# A nanobody at the loops of a ribonuclease P protein

The surface covered by this nanobody lay on the protein component of ribonuclease P from Aeromonas hydrophila subsp. hydrophila. It consisted mainly of two loops, bordered by strand residues and parts of helices.

Target sequence: MPTQHTFSRELRLLTPEHFKRVFAEPVRAASPQITLLACPNTLEHPRLGLAVPKKALKRAVWRNRVKRVVRESFRLNQANLPAIDIVVIAKAGVKEMDNEELFKLLEKLWRTLSRRCNG

Starting nanobody: QVQLQESGGGLVQAGGSLRLSCAASGRTSSTYSMGWFRQAPGKEREFVAAISWRDGLTNYADSVKGRFTISRDNAKNTVYLQMNSLKPEDTAVYYCAAASFARRLSYADYWGQGTQVTVSS

The predicted pose of the binder on its target:
Amino acid sequence: MPTQHTFSRELRLLTPEHFKRVFAEPVRAASPQITLLACPNTLEHPRLGLAVPKKALKRAVWRNRVKRVVRESFRLNQANLPAIDIVVIAKAGVKEMDNEELFKLLEKLWRTLSRRCNG
Amino acid sequence: QVQLQESGGGLVQAGGSLRLSCAASGRTSSTYSMGWFRQAPGKEREFVAAISWRDGLTNYADSVKGRFTISRDNAKNTVYLQMNSLKPEDTAVYYCAAASFARRLSYADYWGQGTQVTVSS
């Protein structure tokens, strides 16, 4: 089995309480297609939570693609992120972006978020 | 700028307890987290515990979970590390750290000078 077969559980927001902390007073970075919300943590690494609602993307294949791209982008950028819990919220416009455009957008949004969190 | 002053180190027998304090002074309004690192002779500095200034969220190294408790007193701008059931391998210089915004504590902006903890067998 390849060694990258798991997105480590410690890198994930898993519980409603994890999400509630982020939503309380978030730092925000946004585009028309994707909103990032974040708050500080104490874990010496970032964590990722996904909000890809059916209301925004009706087909499961669309939602799964967005989730895969977001997770891969996070994995590639996590070393440069501060100690923040991040919720990624997908909006309807994301279905009109190809993977390359979505990766570029996410890289820009990670940088914006890091600057606003003094990264 | 922020200044950090540790206190409470010393010599203690294995199984004993110590309480470390770290008082922060200066411009503390941008501090998100504070915590403790330790460094034993010939070893790299390692994370011990952290606490969030905003909501009190804590994190502990596996080696100290259940034995050490980090806490804060926001009125005194002070963080405490209660160390119970001490072992000889806890012997180290303990450093307080404070990070602005969401900066990782390992990259903290401010460090104390350290306080020696020695646990005798």

Residues were numbered sequentially along each chain, without an antibody numbering scheme. One target loop ran from N41 to P46, just after the strand residue P40, and the other from L81 to A83. The neighboring helices contributed R21, Q78, C117 and N118. The nanobody met this surface with all three of its binding loops, CDR1, CDR2 and CDR3.

All structures and outcomes described here were computed, and none was measured in an experiment. A script chose the substitutions, and each variant was built from and compared with the reference, the best design up to that point.

## 1. Position 50

The first variant changed A to M at position 50 in CDR2, where the alanine only grazed target T42. The modelled interface deteriorated sharply, and the starting design remained the reference. No reliable binding pose emerged, so new contacts could not be assigned. The much longer methionine may have had too little room beside the target loop.

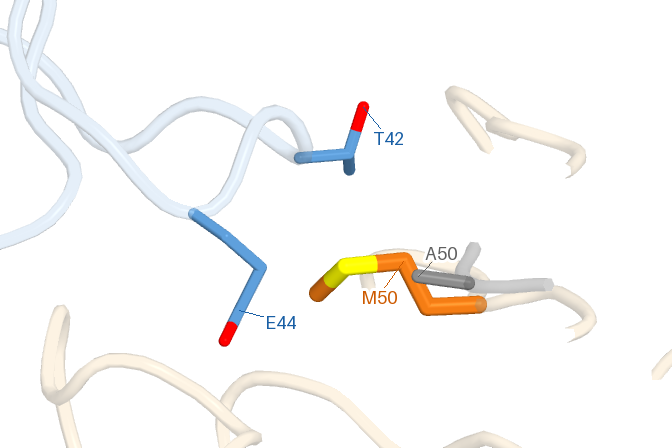
A to M at position 50 near target T42 and E44, with the old side chain gray, the new one orange and target residues blue. Dashes in these pictures mark polar contacts in a single prediction; the text follows the consensus of the predictions, so the two can differ.

## 2. Positions 31, 53 and 100

This variant combined T to V at position 31, W to L at position 53 and S to H at position 100, one in each CDR. None of the old residues touched the target consistently. The modelled interface improved, and all three substitutions entered the reference.

The new residues made no lasting contacts either, but binder F101 now rested against target V27 and C117. An indirect effect on loop shape was plausible, though no single substitution could be credited.

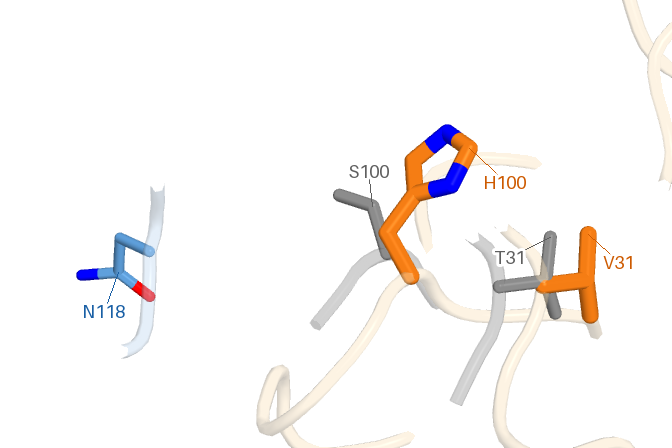
S to H at position 100 and T to V at position 31, with target N118.

## 3. Position 33

In CDR1, S to I at position 33 replaced a serine that had no regular partner on the target. The modelled interaction got weaker, and the substitution was set aside. The isoleucine reached target T42 and binder L57 gained contact with target R21, but binder Y32 lost a hydrogen bond to the backbone of target P40. The added nonpolar contact apparently did not make up for the disturbance next door.

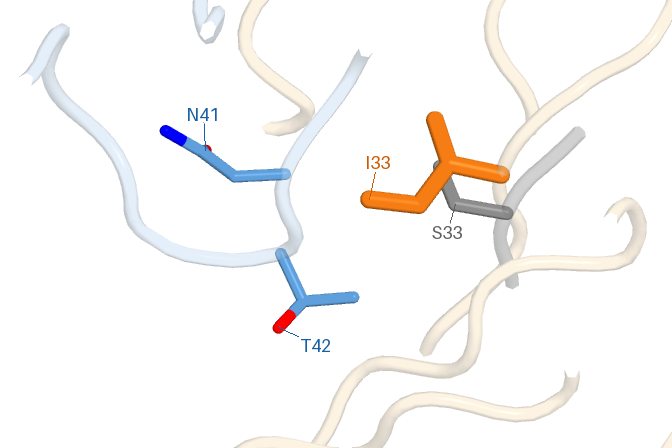
S to I at position 33, beside target N41 and T42.

## 4. Positions 100 and 102

CDR3 received H to G at position 100 and A to G at position 102. The histidine had no persistent target contact, while the alanine lay against target P40 and shared a backbone hydrogen bond with target A83. The modelled interface deteriorated, leaving the reference unchanged.

Binder G102 kept the backbone bond, but both it and binder Y32 lost their hold on P40, and binder R54 moved against the proline. Removing the methyl group and loosening the loop with glycines could each have contributed.

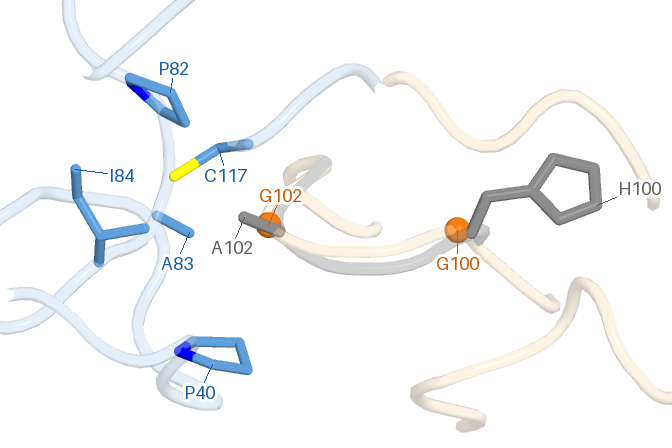
A to G at position 102 and H to G at position 100, with target P40, A83 and C117.

## 5. Positions 57 and 101

L to A at position 57 was paired with F to I at position 101. The CDR2 leucine brushed target R21, N41 and T42, and the CDR3 phenylalanine leaned on target V27, P40 and C117. The pair gave a weaker modelled interaction and was dropped.

Binder A57 retained only a faint contact with T42, while I101 met target C117 and N118 but neither V27 nor P40. Both side chains had shrunk, so lost nonpolar coverage at either site was a reasonable explanation.

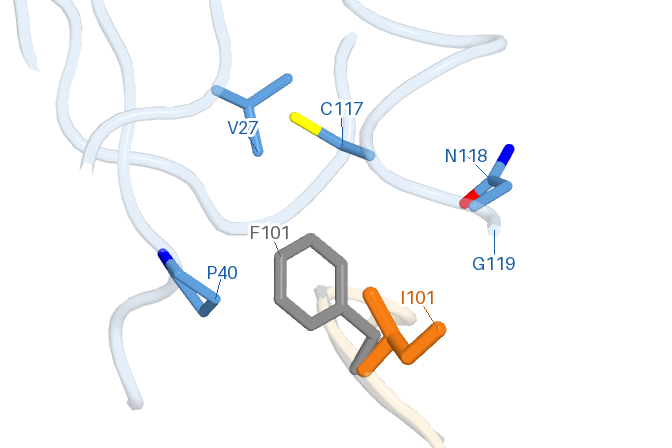
F to I at position 101, among target V27, P40, C117 and N118.

## 6. Positions 32 and 104

The next substitutions were Y to N at position 32 and R to E at position 104. The tyrosine lay against target P40 and hydrogen-bonded to its backbone. The arginine touched target E44 and A83 and donated hydrogen bonds to the backbone of E44, Q78 and L81.

The modelled interface deteriorated severely, and neither change was kept. No pose could be assigned with confidence. Glutamate could not replace arginine as a donor and would bring negative charge toward E44, although losing the tyrosine ring may also have mattered.

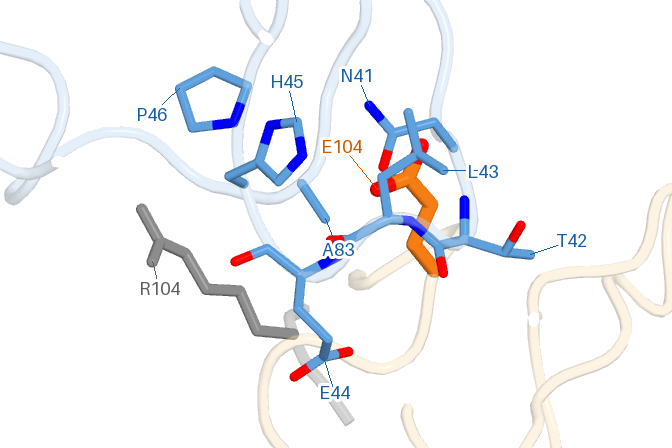
R to E at position 104, with the variant laid onto the earlier design's pose near target L43, E44 and A83.

## 7. Positions 33 and 107

S to I at position 33 returned, together with Y to E at position 107 in CDR3. Neither old residue had a stable target contact. The modelled interaction got stronger, and this variant became the reference.

Binder I33 again met target T42, with the same changes at binder L57 and Y32 as in variant 3, and binder R104 lost contact with target A83. Since I33 alone had been unfavorable, the difference pointed to E107, possibly in concert with it. E107 had no lasting target contact, so the contacts did not explain the gain. Distant attraction to this lysine- and arginine-rich target was one possibility.

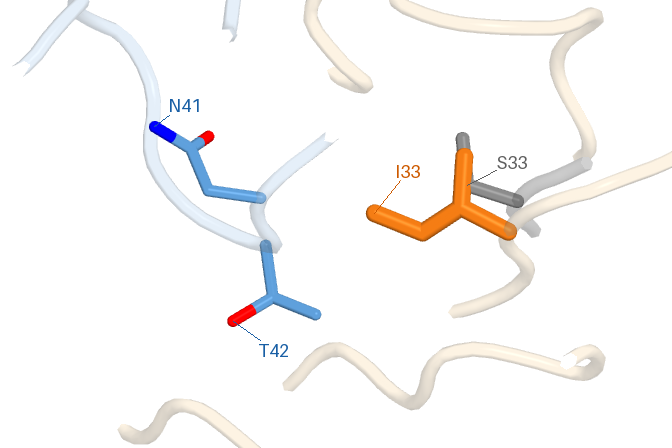
S to I at position 33, with target N41 and T42.

## 8. Position 102

A to G at position 102 was now tested alone, at a residue whose backbone hydrogen-bonded to that of target A83. A weaker modelled interaction followed, so the alanine stayed. The glycine lost that bond and only skimmed target P82, C117 and N118, while binder F101 left target V27. A side chain here probably helped to fill space and restrain CDR3.

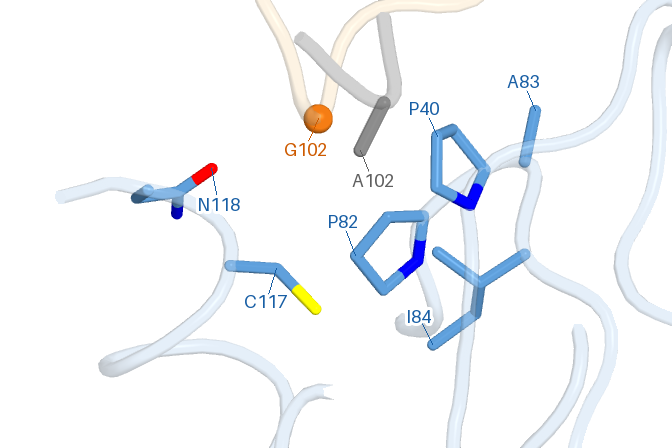
A to G at position 102, near target P82, A83, C117 and N118.

## 9. Positions 33 and 59

This variant carried I to L at position 33 and N to L at position 59. The isoleucine touched target T42, while the CDR2 asparagine lay along target T42 and L43 and hydrogen-bonded to the T42 backbone. The modelled interface deteriorated markedly, and both changes were discarded.

The leucines preserved the packing, and binder R54 reached target P40, but the hydrogen bond vanished. Covering a polar backbone group with a nonpolar side chain was a likely cost, though this pair did not isolate it.

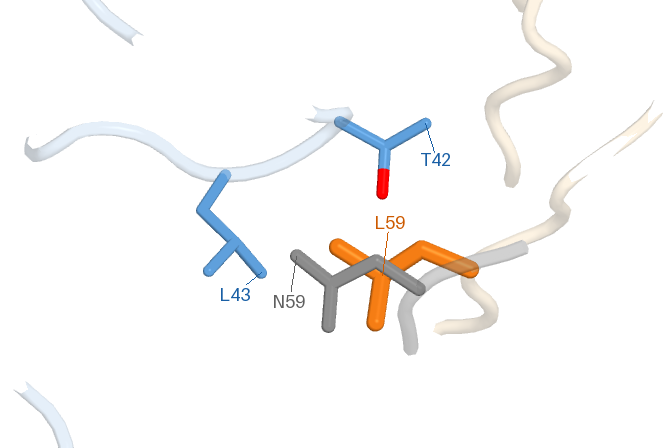
N to L at position 59, against target T42 and L43.

## 10. Position 104

R to N at position 104 altered the residue that lay against target E44 and hydrogen-bonded to the backbone of target E44 and L81. The modelled interaction got much weaker, and the reference kept its arginine. The asparagine still touched E44 but formed neither bond. Although it could donate hydrogen bonds, it was presumably too short to bridge the loops, and it lacked a charge complementary to E44.

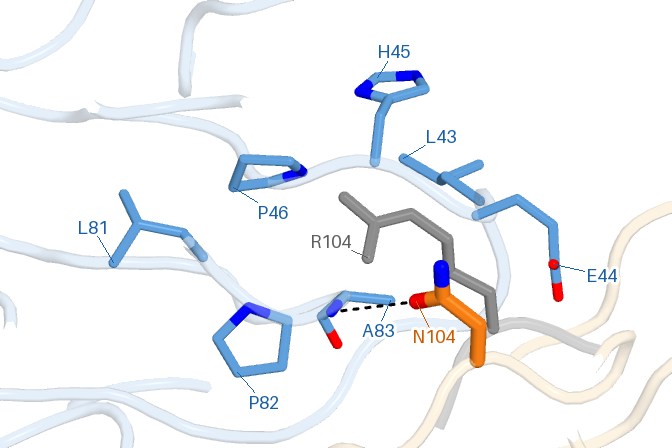
R to N at position 104, with target E44, L81 and A83.

## 11. Position 102

With A to N at position 102, a polar amide replaced the methyl group of the residue backbone-bonded to target A83. The result was a large deterioration of the modelled interface, and the change was not retained.

The asparagine lay against target C117 and moved its backbone bond there. Binder F101 gained target I84 and binder R54 gained target P40, while binder N59 lost target L43. The amide may have been poorly accommodated in these largely nonpolar surroundings.

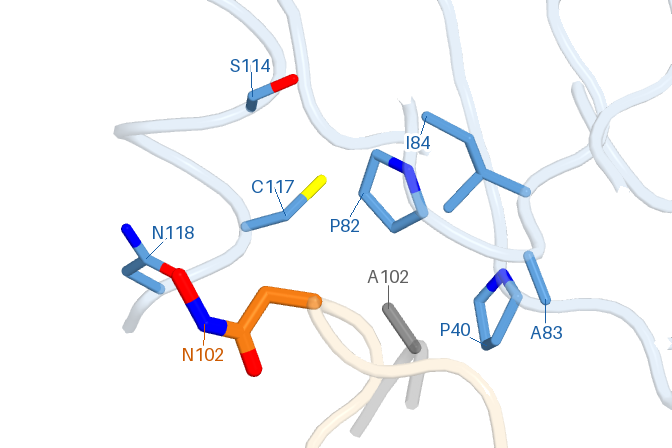
A to N at position 102, among target P40, A83, I84 and C117.

## 12. Positions 101 and 106

F to L at position 101 came with S to H at position 106. The phenylalanine covered target V27, P40 and C117, and the serine hydrogen-bonded to target E44 through both backbone and side chain. The modelled interaction became far weaker, so the reference stood.

Binder H106 preserved the bonds to E44, whereas L101 made only a glancing contact with C117. This suggested a cost from losing the broad ring, without excluding one from the bulkier histidine.

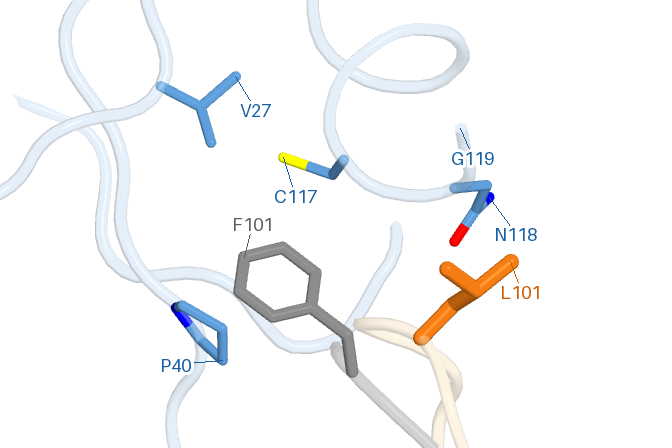
F to L at position 101, with target V27, P40 and C117.

## 13. Position 104

R to V at position 104 put a short, branched side chain in place of the arginine bonded to the backbone of target E44 and L81. The modelled interface deteriorated greatly, and the valine was rejected. It touched target E44 and A83, and binder A102 gained target P82, but the hydrogen bonds were gone. As with asparagine, packing seemed unable to replace a long, positively charged donor.

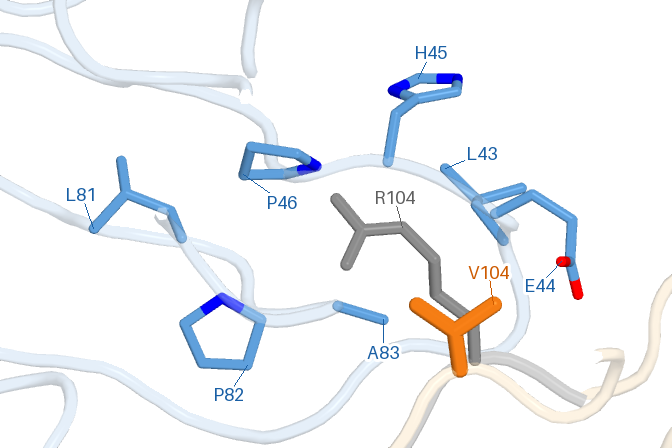
R to V at position 104, near target E44, L81, P82 and A83.

## 14. Positions 101 and 106

Two charges were introduced, by F to K at position 101 and S to D at position 106. They replaced the ring resting on target V27, P40 and C117 and the hydroxyl bonded to target E44. The modelled interaction weakened substantially, and neither was carried forward.

The lysine lay against target N118 and G119, bonding to the latter's backbone, and binder A102 gained contacts with P40 and N118. The aspartate kept only the backbone bond to E44 and placed like charges close together. That repulsion and the lost aromatic contact were both plausible causes.

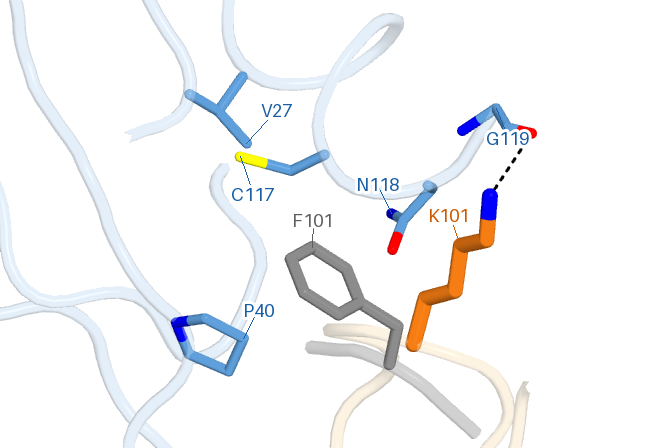
F to K at position 101, with target V27, C117, N118 and G119.

## 15. Positions 33 and 57

I to L at position 33 was combined with L to R at position 57. Both old residues touched target T42, and the leucine also met target R21. The modelled interface was essentially unchanged, and the reference was kept.

Binder L33 and R57 maintained those contacts. R57 added a hydrogen bond to the backbone of target P40, and binder R104 added one to that of target A79. However, R57 brought positive charge close to R21, which lost its salt bridge with binder D55. Gains and losses may have cancelled. The apparent tolerance of L33 also made L59 the likelier problem in variant 9.

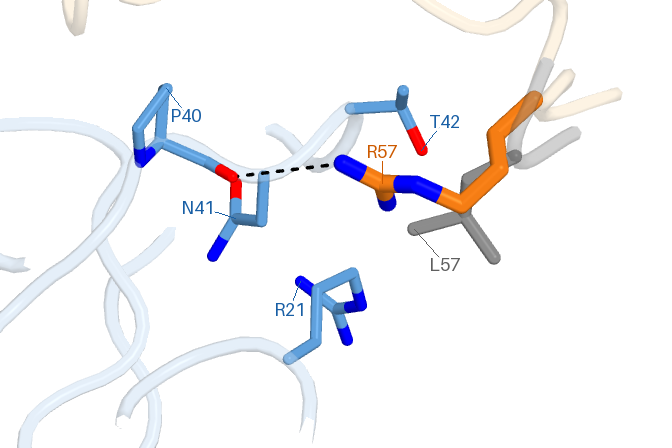
L to R at position 57, beside target R21, P40 and T42.

## 16. Position 102

A to V at position 102 enlarged the nonpolar side chain of the residue sharing a backbone bond with target A83. The modelled interface improved, and the valine joined the reference.

It fitted against target P40 and C117, and its backbone bonded to target N118 instead of A83. Binder F101 exchanged target V27, P40 and C117 for N118, while binder R103 gained hydrogen bonds to the backbone of target A79 and L81. Valine probably filled this site better than glycine or alanine, without the polarity of asparagine.

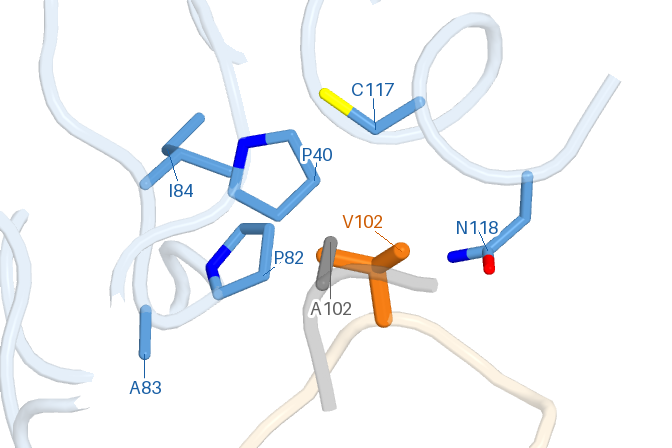
A to V at position 102, among target P40, A83, C117 and N118.

## 17. Position 100

H to G at position 100 removed a side chain that only brushed target N118. The modelled interaction got much weaker, and the histidine was retained.

The glycine had no sustained target contact, and the pose shifted. Binder V102 lost target P40 and its bond to N118, while binder F101 moved from N118 to target P40, I84 and C117. The histidine may have supported the shape of CDR3, or glycine may have made the loop too flexible.

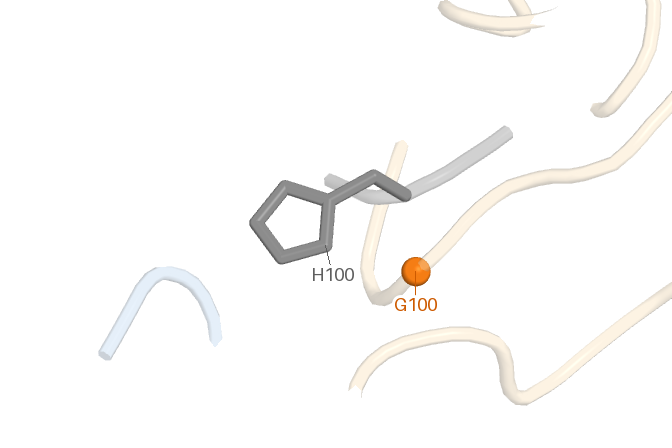
H to G at position 100, with no target residue close enough to be drawn.

## 18. Position 101

F to H at position 101 exchanged the ring lying against target N118 for a smaller, more polar one. The modelled interaction stayed about the same, and the reference kept phenylalanine. The histidine touched N118 only lightly. With binder V102 now covering target P40 and C117, position 101 may have mattered less, or another flat ring may have sufficed.

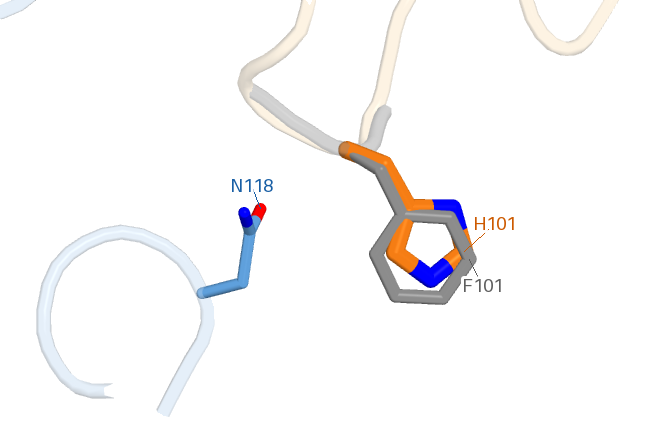
F to H at position 101, next to target N118.

## 19. Positions 32, 33 and 58

This variant joined Y to R at position 32, I to F at position 33 and T to S at position 58. The tyrosine rested on target P40, the isoleucine on target T42, and the threonine grazed T42. The modelled interface deteriorated steeply, and none of the substitutions was adopted.

Binder R32 had no consistent target contact, F33 spread over P40 and T42, and S58 still grazed T42. Binder R104 gained a bond to the backbone of target Q78, but binder L57 lost T42 and binder R103 lost its bonds to target A79 and L81. Losing the tyrosine or crowding by phenylalanine could have unsettled the fit.

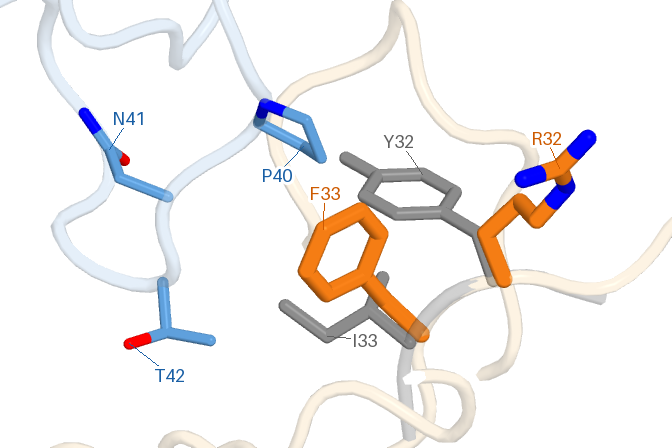
I to F at position 33 and Y to R at position 32, with target P40, N41 and T42.

## The final design

Variant 16 was the best overall, with a confidently predicted interface and a modelled interaction far stronger than at the start. It carried V31, I33, L53, H100, V102 and E107.

Final nanobody: QVQLQESGGGLVQAGGSLRLSCAASGRTSSVYIMGWFRQAPGKEREFVAAISLRDGLTNYADSVKGRFTISRDNAKNTVYLQMNSLKPEDTAVYYCAAAHFVRRLSEADYWGQGTQVTVSS

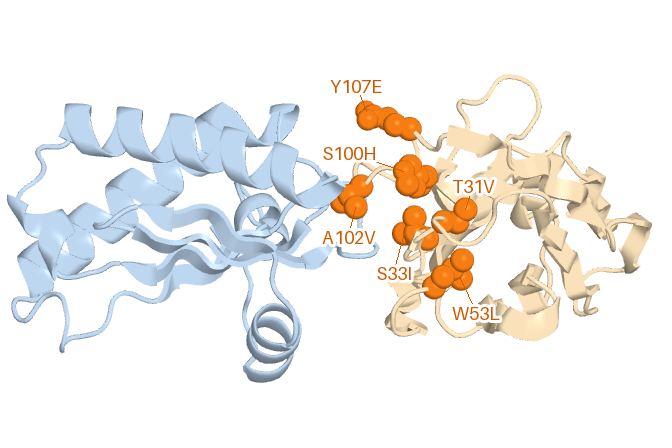
The whole final complex, with the target pale blue, the binder pale orange and the side chains that differ from the start as orange spheres.

## What the target wanted from a binder

The predictions favored hydrogen bonds to the exposed backbone of the target's loops. Binder R104 supplied them while lying against target E44, and every variant that replaced it fared far worse. Binder R103 bonded around target A79 to A83, and binder N59 to target T42. E44 also accepted bonds from the backbone of binder L105 and from S106, where a neutral donor appeared preferable to an acid.

Around target P40 and C117, the predictions favored a compact nonpolar side chain at binder position 102, best supplied by valine, with the Y32 ring also on P40. Position 101 accepted phenylalanine or histidine once V102 was present. Aliphatic residues at positions 33 and 57 covered target T42, and binder D55 paired with target R21. H100 and E107 were worth keeping despite little direct contact, the latter on less direct evidence.

The changes to avoid in these models were methionine at position 50, glycine at 100 or 102, asparagine at 102 and loss of the arginine at 104. Replacing Y32 or N59 also looked risky, although both were changed only alongside other substitutions.